# Editing an antibody Fv against ClpS

The target was the ATP-dependent Clp protease adapter protein ClpS from Chloroflexota.

Target sequence: MTNMQDVDLQSQMVEAPPAPAFEAEQIEEKRHAPRWYVILHNDDVTPFEYVIKVLLQLFLLSEEIAEHIANTAHSEGQAVVVVRPRHEAERLVKVARTRARLDGYPLTFSMEPEPG

Starting Fv, with each chain numbered sequentially: VH: DVQLQESGPSLVKPSQTLSLTCSVTGDSVTSGLWSWIRKFPGNRLEYMGYVLPNGDTYYNPSLKSRISITRDTSKNQYYLDLNSVTTEDTATYYCANMASGYWGQGTLVTVSA VL: DIVLTQSPATLSVTPGNSVSLSCRASQSVVELFHWYQQKSHESPRLLIKFPNERASGIPSRFSGSGSGTDFTLSINSVETEDFGMYFCQQVYDDPLTFGGGTKLEIK

Here is the predicted structure of the unmutated complex.
């Protein structure tokens, strides 16, 4: 099975559906390069502006999107922040959790596979 | 304005317990991550351990059987106890807050017979 | 334990010139990495956290870069108050560890 390292970054950002041709059994399967949700969890201690700071600085989101995500986590208990390959999601979760811990906040993030 | 100040003995005999106090003003010891760090002769820094907001502690495994970090939230202080010291424990001891990056001024503790 | 190796051990510089200090980790610490300064007879102070975020009150002539295993502290146009010891620290895994230090001294 060919290594997914050759995947074009632009094609990763906008994934076209497979052609409807056939769905063969090829291949053992393939393994798609699975993508992972990075999930922000609400808590009652962390200031809203700290959450925004993390979303802007680590996740490189716009203010509007960061505010939407933070509000969603507040109202629904959690929010998806980004969808990334496993390695990147692991880094983002580790860095976000550790920054919050060092700053003395209980803010936390998790990751789970994107549903197929 | 956050300030940390170490206090305690400057001379301790081998096999005794080294006990230090960090007095904190301008912040709460229940907020943030409060640490003890020591600097040996020759400029080597060692992270000894810390206490979390919920009171849980982490200790460097090299010290874990000898070290205890506790706090008194009513006095806004936290403490280092290091048991069974040897001359290898001679160092300048600092208390520090990880989030702000503020350190106390440090206190030299000499362990000698 | 994650070992941080700082180089050079001593760096002599004429004020006004620029320098770079290196720190290498024995394994990836991603961006969970800090720089500290300790001047003679003072306590350490945080300079840079998470390779490139200057701590409050740190002059813009200090900058940091790097990720993974290789990290650099740059001081543009060194001033006389900058001489002293510089330590790197990883905050990726316990025990948290420091590098052995680089002494910045006047040439």
């Amino acid at each position: 099975m060919t290594n997914m390292q050759d995947v074009d970054l632009q094609s990763q950002m906008v994934e076209a559906p497979p052609a409807p041709a056939f769905e063969a059994e090829q291949i053992e399967e393939k393994r798609h390069a699975p993508r992972w949700y990075v999930i922000l969890h609400n808590d009652d201690v962390t200031p809203f502006e700290y959450v925004i700071k993390v979303l802007l600085q680590l996740f490189l989101l716009s203010e509007e999107i960061a505010e939407h995500i933070a509000n969603t986590a507040h109202s629904e208990g959690q929010a998806v922040v980004v969808v990334r390959p496993r390695h990147e999601a692991e880094r983002l979760v580790k860095v976000a959790r550790t920054r919050a811990r060092l700053d003395g906040y209980p803010l936390t993030f998790s990751m789970e596979p994107e549903p197929g | 304005d956050v300030q940390l100040q170490e206090s305690g003995p400057s001379l301790v005999k081998p096999s005794q317990t080294l006990s230090l106090t960090c007095s904190v003003t301008g912040d709460s010891v229940t907020s943030g991550l409060w640490s003890w760090i020591r600097k040996f002769p020759g400029n080597r820094l060692e992270y000894m351990g810390y206490v979390l907001p919920n009171g849980d502690t982490y200790y460097n495994p090299s010290l874990k059987s000898r070290i205890s970090i506790t706090r008194d939230t009513s006095k806004n202080q936290y403490y280092l106890d290091l048991n069974s010291v040897t001359t290898e424990d001679t160092a300048t001891y600092y208390c520090a807050n990880m989030a702000s990056g503020y350190w106390g001024q440090g206190t030299l503790v000499t362990v000698s017979a | 334990d994650i070992v941080l190796t700082q180089s050079p051990a001593t760096l002599s510089v004429t004020p006004g010139n620029s320098v770079s200090l290196s720190c290498r980790a024995s394994q990836s610490v991603v961006e969970l990495f800090h720089w500290y300064q300790q001047k003679s007879h003072e306590s350490p102070r945080l300079l840079i956290k998470f390779p490139n975020e200057r701590a409050s009150g740190i002059p813009s002539r200090f900058s940091g870069s790097g990720s993974g295993t290789d990290f650099t502290l740059s001081i543009n146009s060194v001033e006389t108050e900058d001489f002293g010891m510089y330590f790197c620290q990883q905050v990726y895994d316990d025990p948290l560890t420091f590098g052995g230090g680089t002494k910045l001294e006047i040439k």

All structures and binding effects described here were predicted by computation, and none was measured.

## VH 33 and target Arg101 and Leu102

The first mutant changed VH Leu33 to Arg and VL Glu53 to Asn. The leucine had rested against target Arg101 and Leu102, while the glutamate formed a salt bridge with target Arg99. The pair was expected to hurt badly relative to the starting design, which remained the incumbent. No reliable binding pose emerged. Adding positive charge and removing negative charge probably suited this arginine-rich helix poorly.

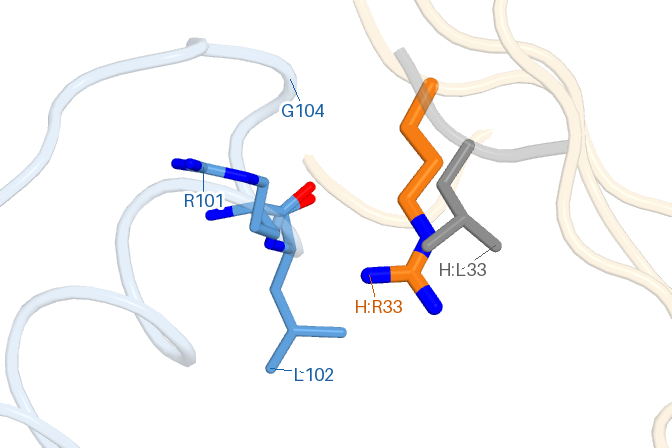
VH Leu33 to Arg, with the old side chain gray, the new one orange, and target Arg101, Leu102 and Gly104 blue. Only one of the repeated predictions is pictured each time, with dashes for its possible hydrogen bonds; some don't hold up in repeat predictions, and the text doesn't count them.

Next, VH Leu33 to Arg came with VL Tyr92 to Gln, replacing a residue that lay against target Lys94 and hydrogen-bonded to it through the backbone. This too was expected to hurt greatly, and the complex could not be modelled with confidence. Suspicion fell on the shared arginine, though it had not been tested alone.

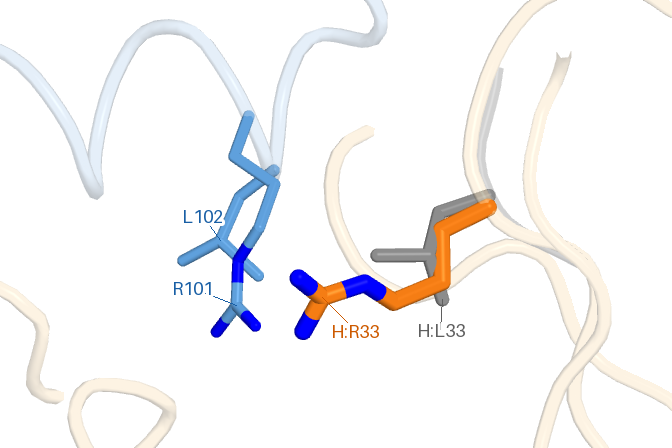
VH Leu33 to Arg, overlaid on the incumbent's pose beside target Arg101 and Leu102.

## The VL loops along the target helix

Another mutant combined VH Gly32 to Lys, VL Val30 to Phe and VL Asp94 to Leu. On the target, the glycine had grazed Gly104, the valine touched Arg91, and the aspartate paired with Arg101. The combination was expected to hurt. The phenylalanine reached target His87, Glu90 and Arg91, but the lysine only brushed target Asp103 and the leucine found no lasting partner. Losing a polar link may have outweighed the broader packing.

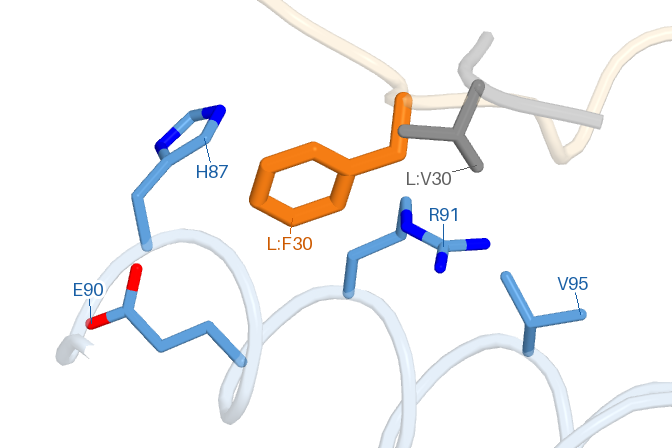
VL Val30 to Phe, with target His87, Glu90, Arg91 and Val95.

VL Phe50 to Thr and VL Asp93 to Gly replaced a ring lying against target Arg99 and Leu102 and a salt bridge to target Lys94. They were expected to hurt severely. The Fv had no convincing placement, plausibly because the smaller residues gave up both nonpolar cover and charge pairing.

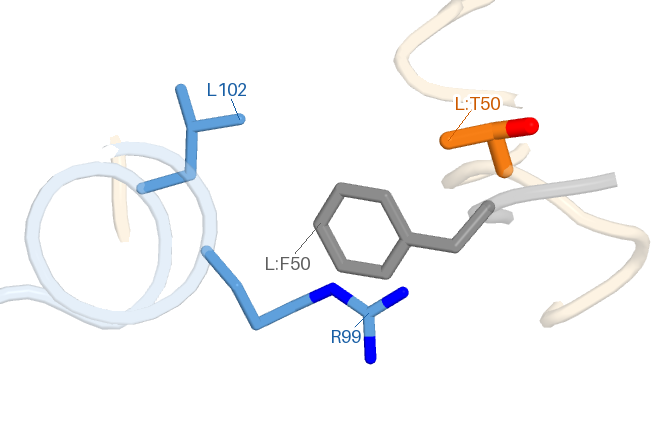
VL Phe50 to Thr, with target Arg99 and Leu102.

VL Phe50 to Ile, VL Glu53 to Ser and VL Val91 to Tyr came together. Between them, the original residues had held target Arg99 and Leu102. The mutant was expected to hurt binding substantially, and its pose was unresolved. A lost ring, a lost charge or crowding by tyrosine could each have contributed.

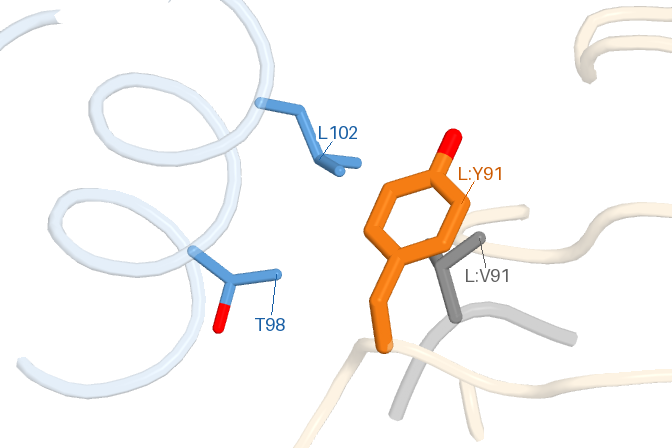
VL Val91 to Tyr, with target Thr98 and Leu102.

The next edits were VH Tyr50 to Asp, VL His34 to Ile and VL Tyr92 to Glu. The tyrosines had hydrogen-bonded to target Arg101 and Lys94 respectively, and the histidine skimmed target Leu102. This set was expected to hurt a great deal. No dependable contacts could be read, but acidic groups apparently could not replace the original rings, even beside a basic surface.

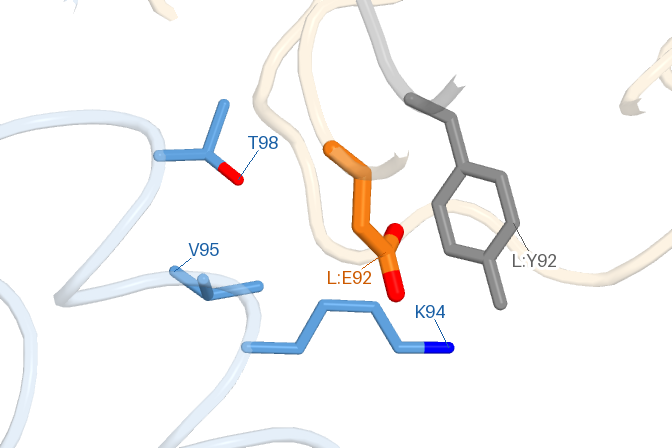
VL Tyr92 to Glu, with target Lys94, Val95 and Thr98.

VH Asp56 to Gln, VL Val30 to Leu and VL Pro95 to Asn followed. Only the valine had made steady contact, with target Arg91. The trio was expected to help and became the incumbent. The longer leucine reached target Lys94 as well as Arg91, the glutamine grazed target Pro106, and the asparagine had no regular partner.

Elsewhere, VH Gly32 gained a backbone hydrogen bond with target Asp103, and VH Leu52 met target Gly104 and Pro106. VL Glu53 and VL Val91 let go of target Arg99 and Leu102, respectively. The benefit may have come from this wider rearrangement, and no single edit could be credited.

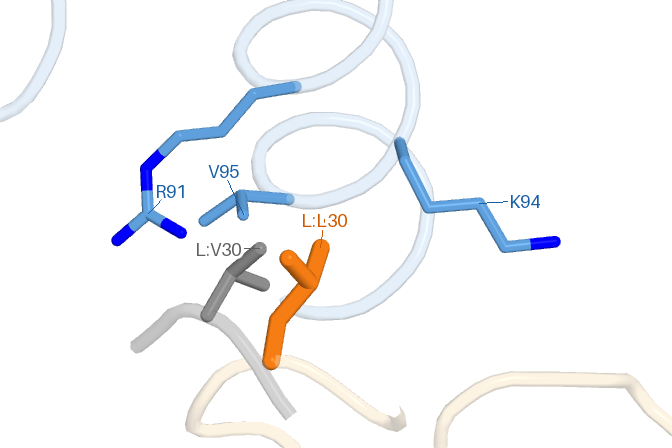
VL Val30 to Leu, with target Arg91, Lys94 and Val95.

## Where the target helix meets the Gly104 loop

On that background, VH Leu52 to Val and VL Val91 to Phe altered the contact with target Gly104 and Pro106 and another with target Thr98. They were expected to hurt. The phenylalanine touched target Thr98 and Leu102, but the shorter valine lost the loop, and the VH Gly32 hydrogen bond disappeared. Gains along the helix seemingly did not compensate.

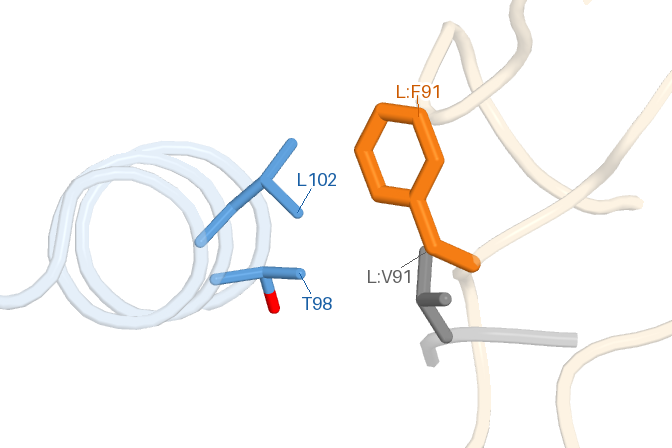
VL Val91 to Phe, with target Thr98 and Leu102.

VH Leu33 to Glu was paired with VL Tyr92 to Ile. The leucine had still touched target Arg101 and Leu102, and the tyrosine target Lys94. The expectation was that these edits would hurt. The glutamate formed a salt bridge with target Arg101 and the isoleucine's backbone bonded to target Lys94, but the pose shifted and VH Leu52 left the loop. Charge pairing may have been a poor trade for covering target Leu102.

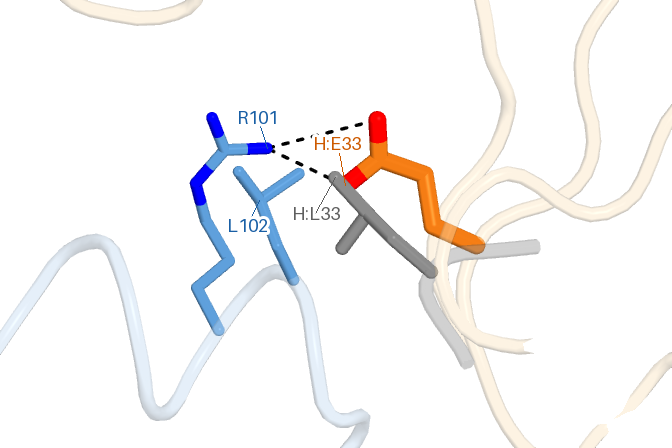
VH Leu33 to Glu, with target Arg101 and Leu102.

Then came VH Gly32 to Asn, VH Leu33 to Phe and VL Asp94 to Leu. On the target, the glycine had bonded to Asp103, the leucine touched Arg101 and Leu102, and the aspartate now paired with Arg97. Together the edits were expected to hurt. The asparagine made only glancing contacts, the phenylalanine kept just target Arg101, and the new leucine held nothing steadily. Any of those losses could have mattered.

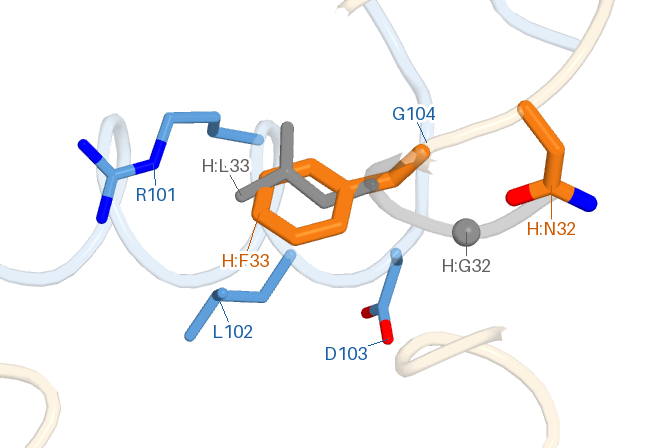
VH Leu33 to Phe and VH Gly32 to Asn, with target Arg101 through Gly104.

VH Asn54 to Leu, VL Glu31 to Pro and VL Phe50 to Gly spanned the interface. The asparagine had touched target Val45, the glutamate paired with target Arg91, and the ring covered target Arg99 and Leu102. These edits were expected to hurt heavily, and no trustworthy pose was found. Every mutant lacking VL Phe50 had ended this way, suggesting that its ring mattered, although other edits were always present.

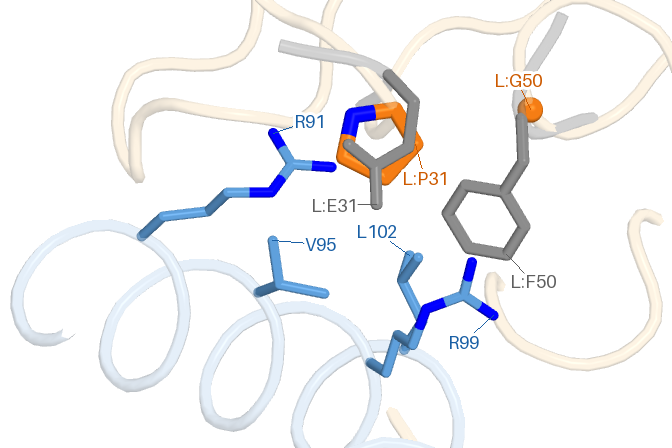
VL Glu31 to Pro and VL Phe50 to Gly, overlaid on the incumbent's pose with target Arg91, Val95, Arg99 and Leu102.

A further mutant carried VH Ala99 to Gly, VL Leu32 to Ile and VL Asp94 to Lys. On the target, the alanine had contacted Leu102, the leucine Lys94, Val95 and Thr98, and the aspartate Arg97. It was expected to hurt binding. Isoleucine kept the same partners, but glycine hardly reached target Leu102 and lysine made no stable contact. Reversing a charge near the target's arginines was one plausible cost.

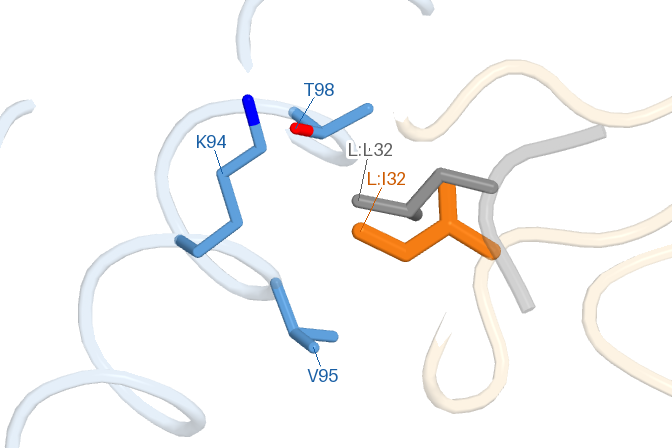
VL Leu32 to Ile, with target Lys94, Val95 and Thr98.

VH Pro53 to Tyr and VL Asp94 to Asn replaced a proline touching target Gly104 and the salt bridge to target Arg97. Expected to help, this pair was carried into the new incumbent. The tyrosine lay against target Gly104 and Tyr105, and the asparagine hydrogen-bonded to target Arg101. VL Glu53 regained its salt bridge, while VH Gly32 lost its hydrogen bond and VH Leu52 its loop contacts. The ring may have taken over at the loop while the amide preserved a polar link.

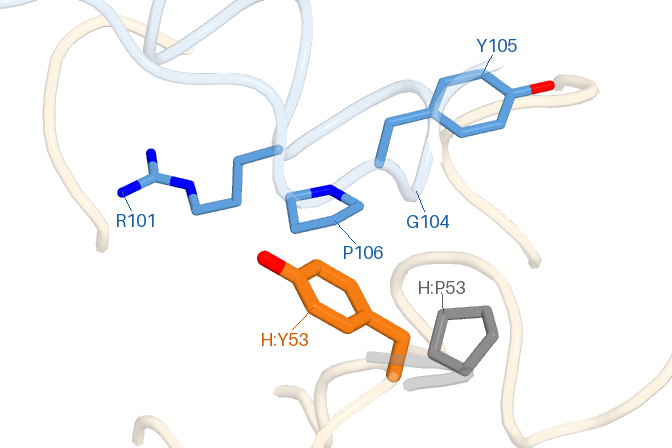
VH Pro53 to Tyr, with target Arg101, Gly104, Tyr105 and Pro106.

VH Leu33 to Arg was then combined with VH Leu52 to Ile. The first leucine had rested on target Leu102, and the second just reached target Arg101. The edits were expected to hurt sharply. The arginine kept target Leu102 and bonded to the backbone of target Arg101, but the isoleucine had no steady partner and VL Asn94 lost its hydrogen bond. Positive charge beside target Arg101 again looked costly.

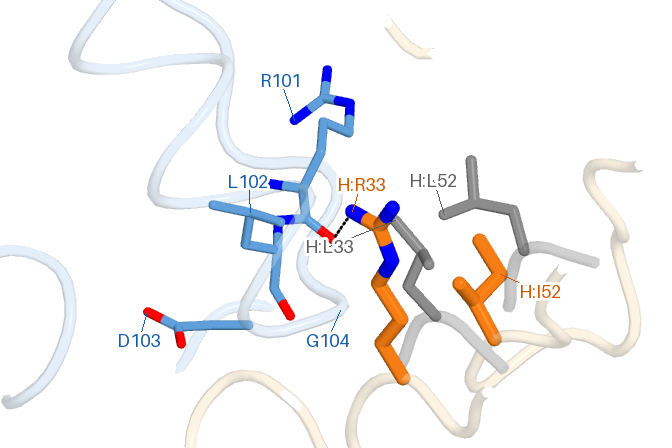
VH Leu33 to Arg and VH Leu52 to Ile, with target Arg101 through Gly104.

## Both ends of the site

VH Gly32 to Ser and VH Tyr50 to Leu accompanied VL Leu30 to Asn. The VH residues had lightly touched target Gly104 and Arg101 respectively, while VL Leu30 covered target Arg91, Lys94 and Val95. This combination was expected to hurt greatly. The pose moved, the asparagine missed target Lys94, VH Tyr53 left the loop, and VL Glu31 lost its salt bridge. The replaced residues may have helped seat the whole Fv.

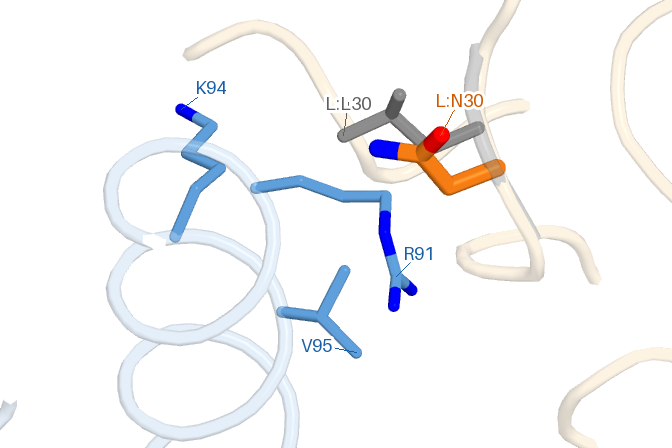
VL Leu30 to Asn, with target Arg91, Lys94 and Val95.

## The whole interface

The best design carried VH Pro53 to Tyr, VH Asp56 to Gln, VL Val30 to Leu, VL Asp94 to Asn and VL Pro95 to Asn. Together these were expected to help greatly relative to the start, and the interface was modelled with confidence.

Final Fv: VH: DVQLQESGPSLVKPSQTLSLTCSVTGDSVTSGLWSWIRKFPGNRLEYMGYVLYNGQTYYNPSLKSRISITRDTSKNQYYLDLNSVTTEDTATYYCANMASGYWGQGTLVTVSA VL: DIVLTQSPATLSVTPGNSVSLSCRASQSVLELFHWYQQKSHESPRLLIKFPNERASGIPSRFSGSGSGTDFTLSINSVETEDFGMYFCQQVYDNNLTFGGGTKLEIK

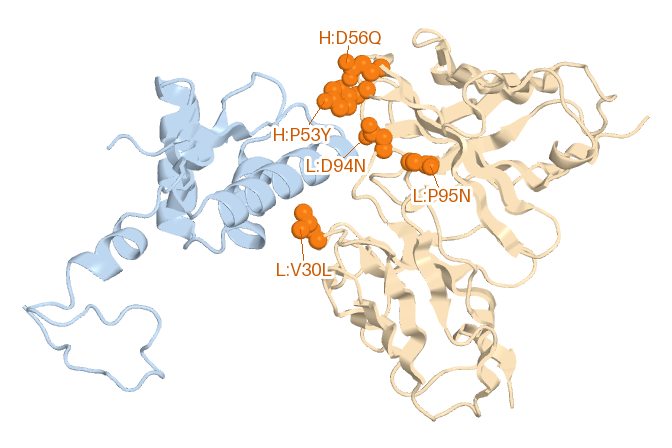
The final complex, with the target pale blue, the Fv pale orange and the changed side chains as orange spheres.

The predictions favored nonpolar cover for target Leu102 from VH Leu33, VH Ala99, VL Phe50 and VL Val91, with a backbone hydrogen bond from the alanine. Along the helix, they favored leucines at VL 30 and 32 and tyrosine at VL 92 around target Lys94. The target's arginines took polar partners: VL Glu31 for Arg91, VL Glu53 for Arg99 and the neutral VL Asn94 for Arg101. An aromatic ring at VH 53 covered target Gly104 and Tyr105.

Because edits always came in groups, the warnings remained inferences. The predictions disfavored charged or bulkier residues at VH 33, removal of the ring at VL 50, and leucine or lysine at VL 94. Although the site was basic, they favored keeping its nonpolar packing over trading it for more acidic side chains.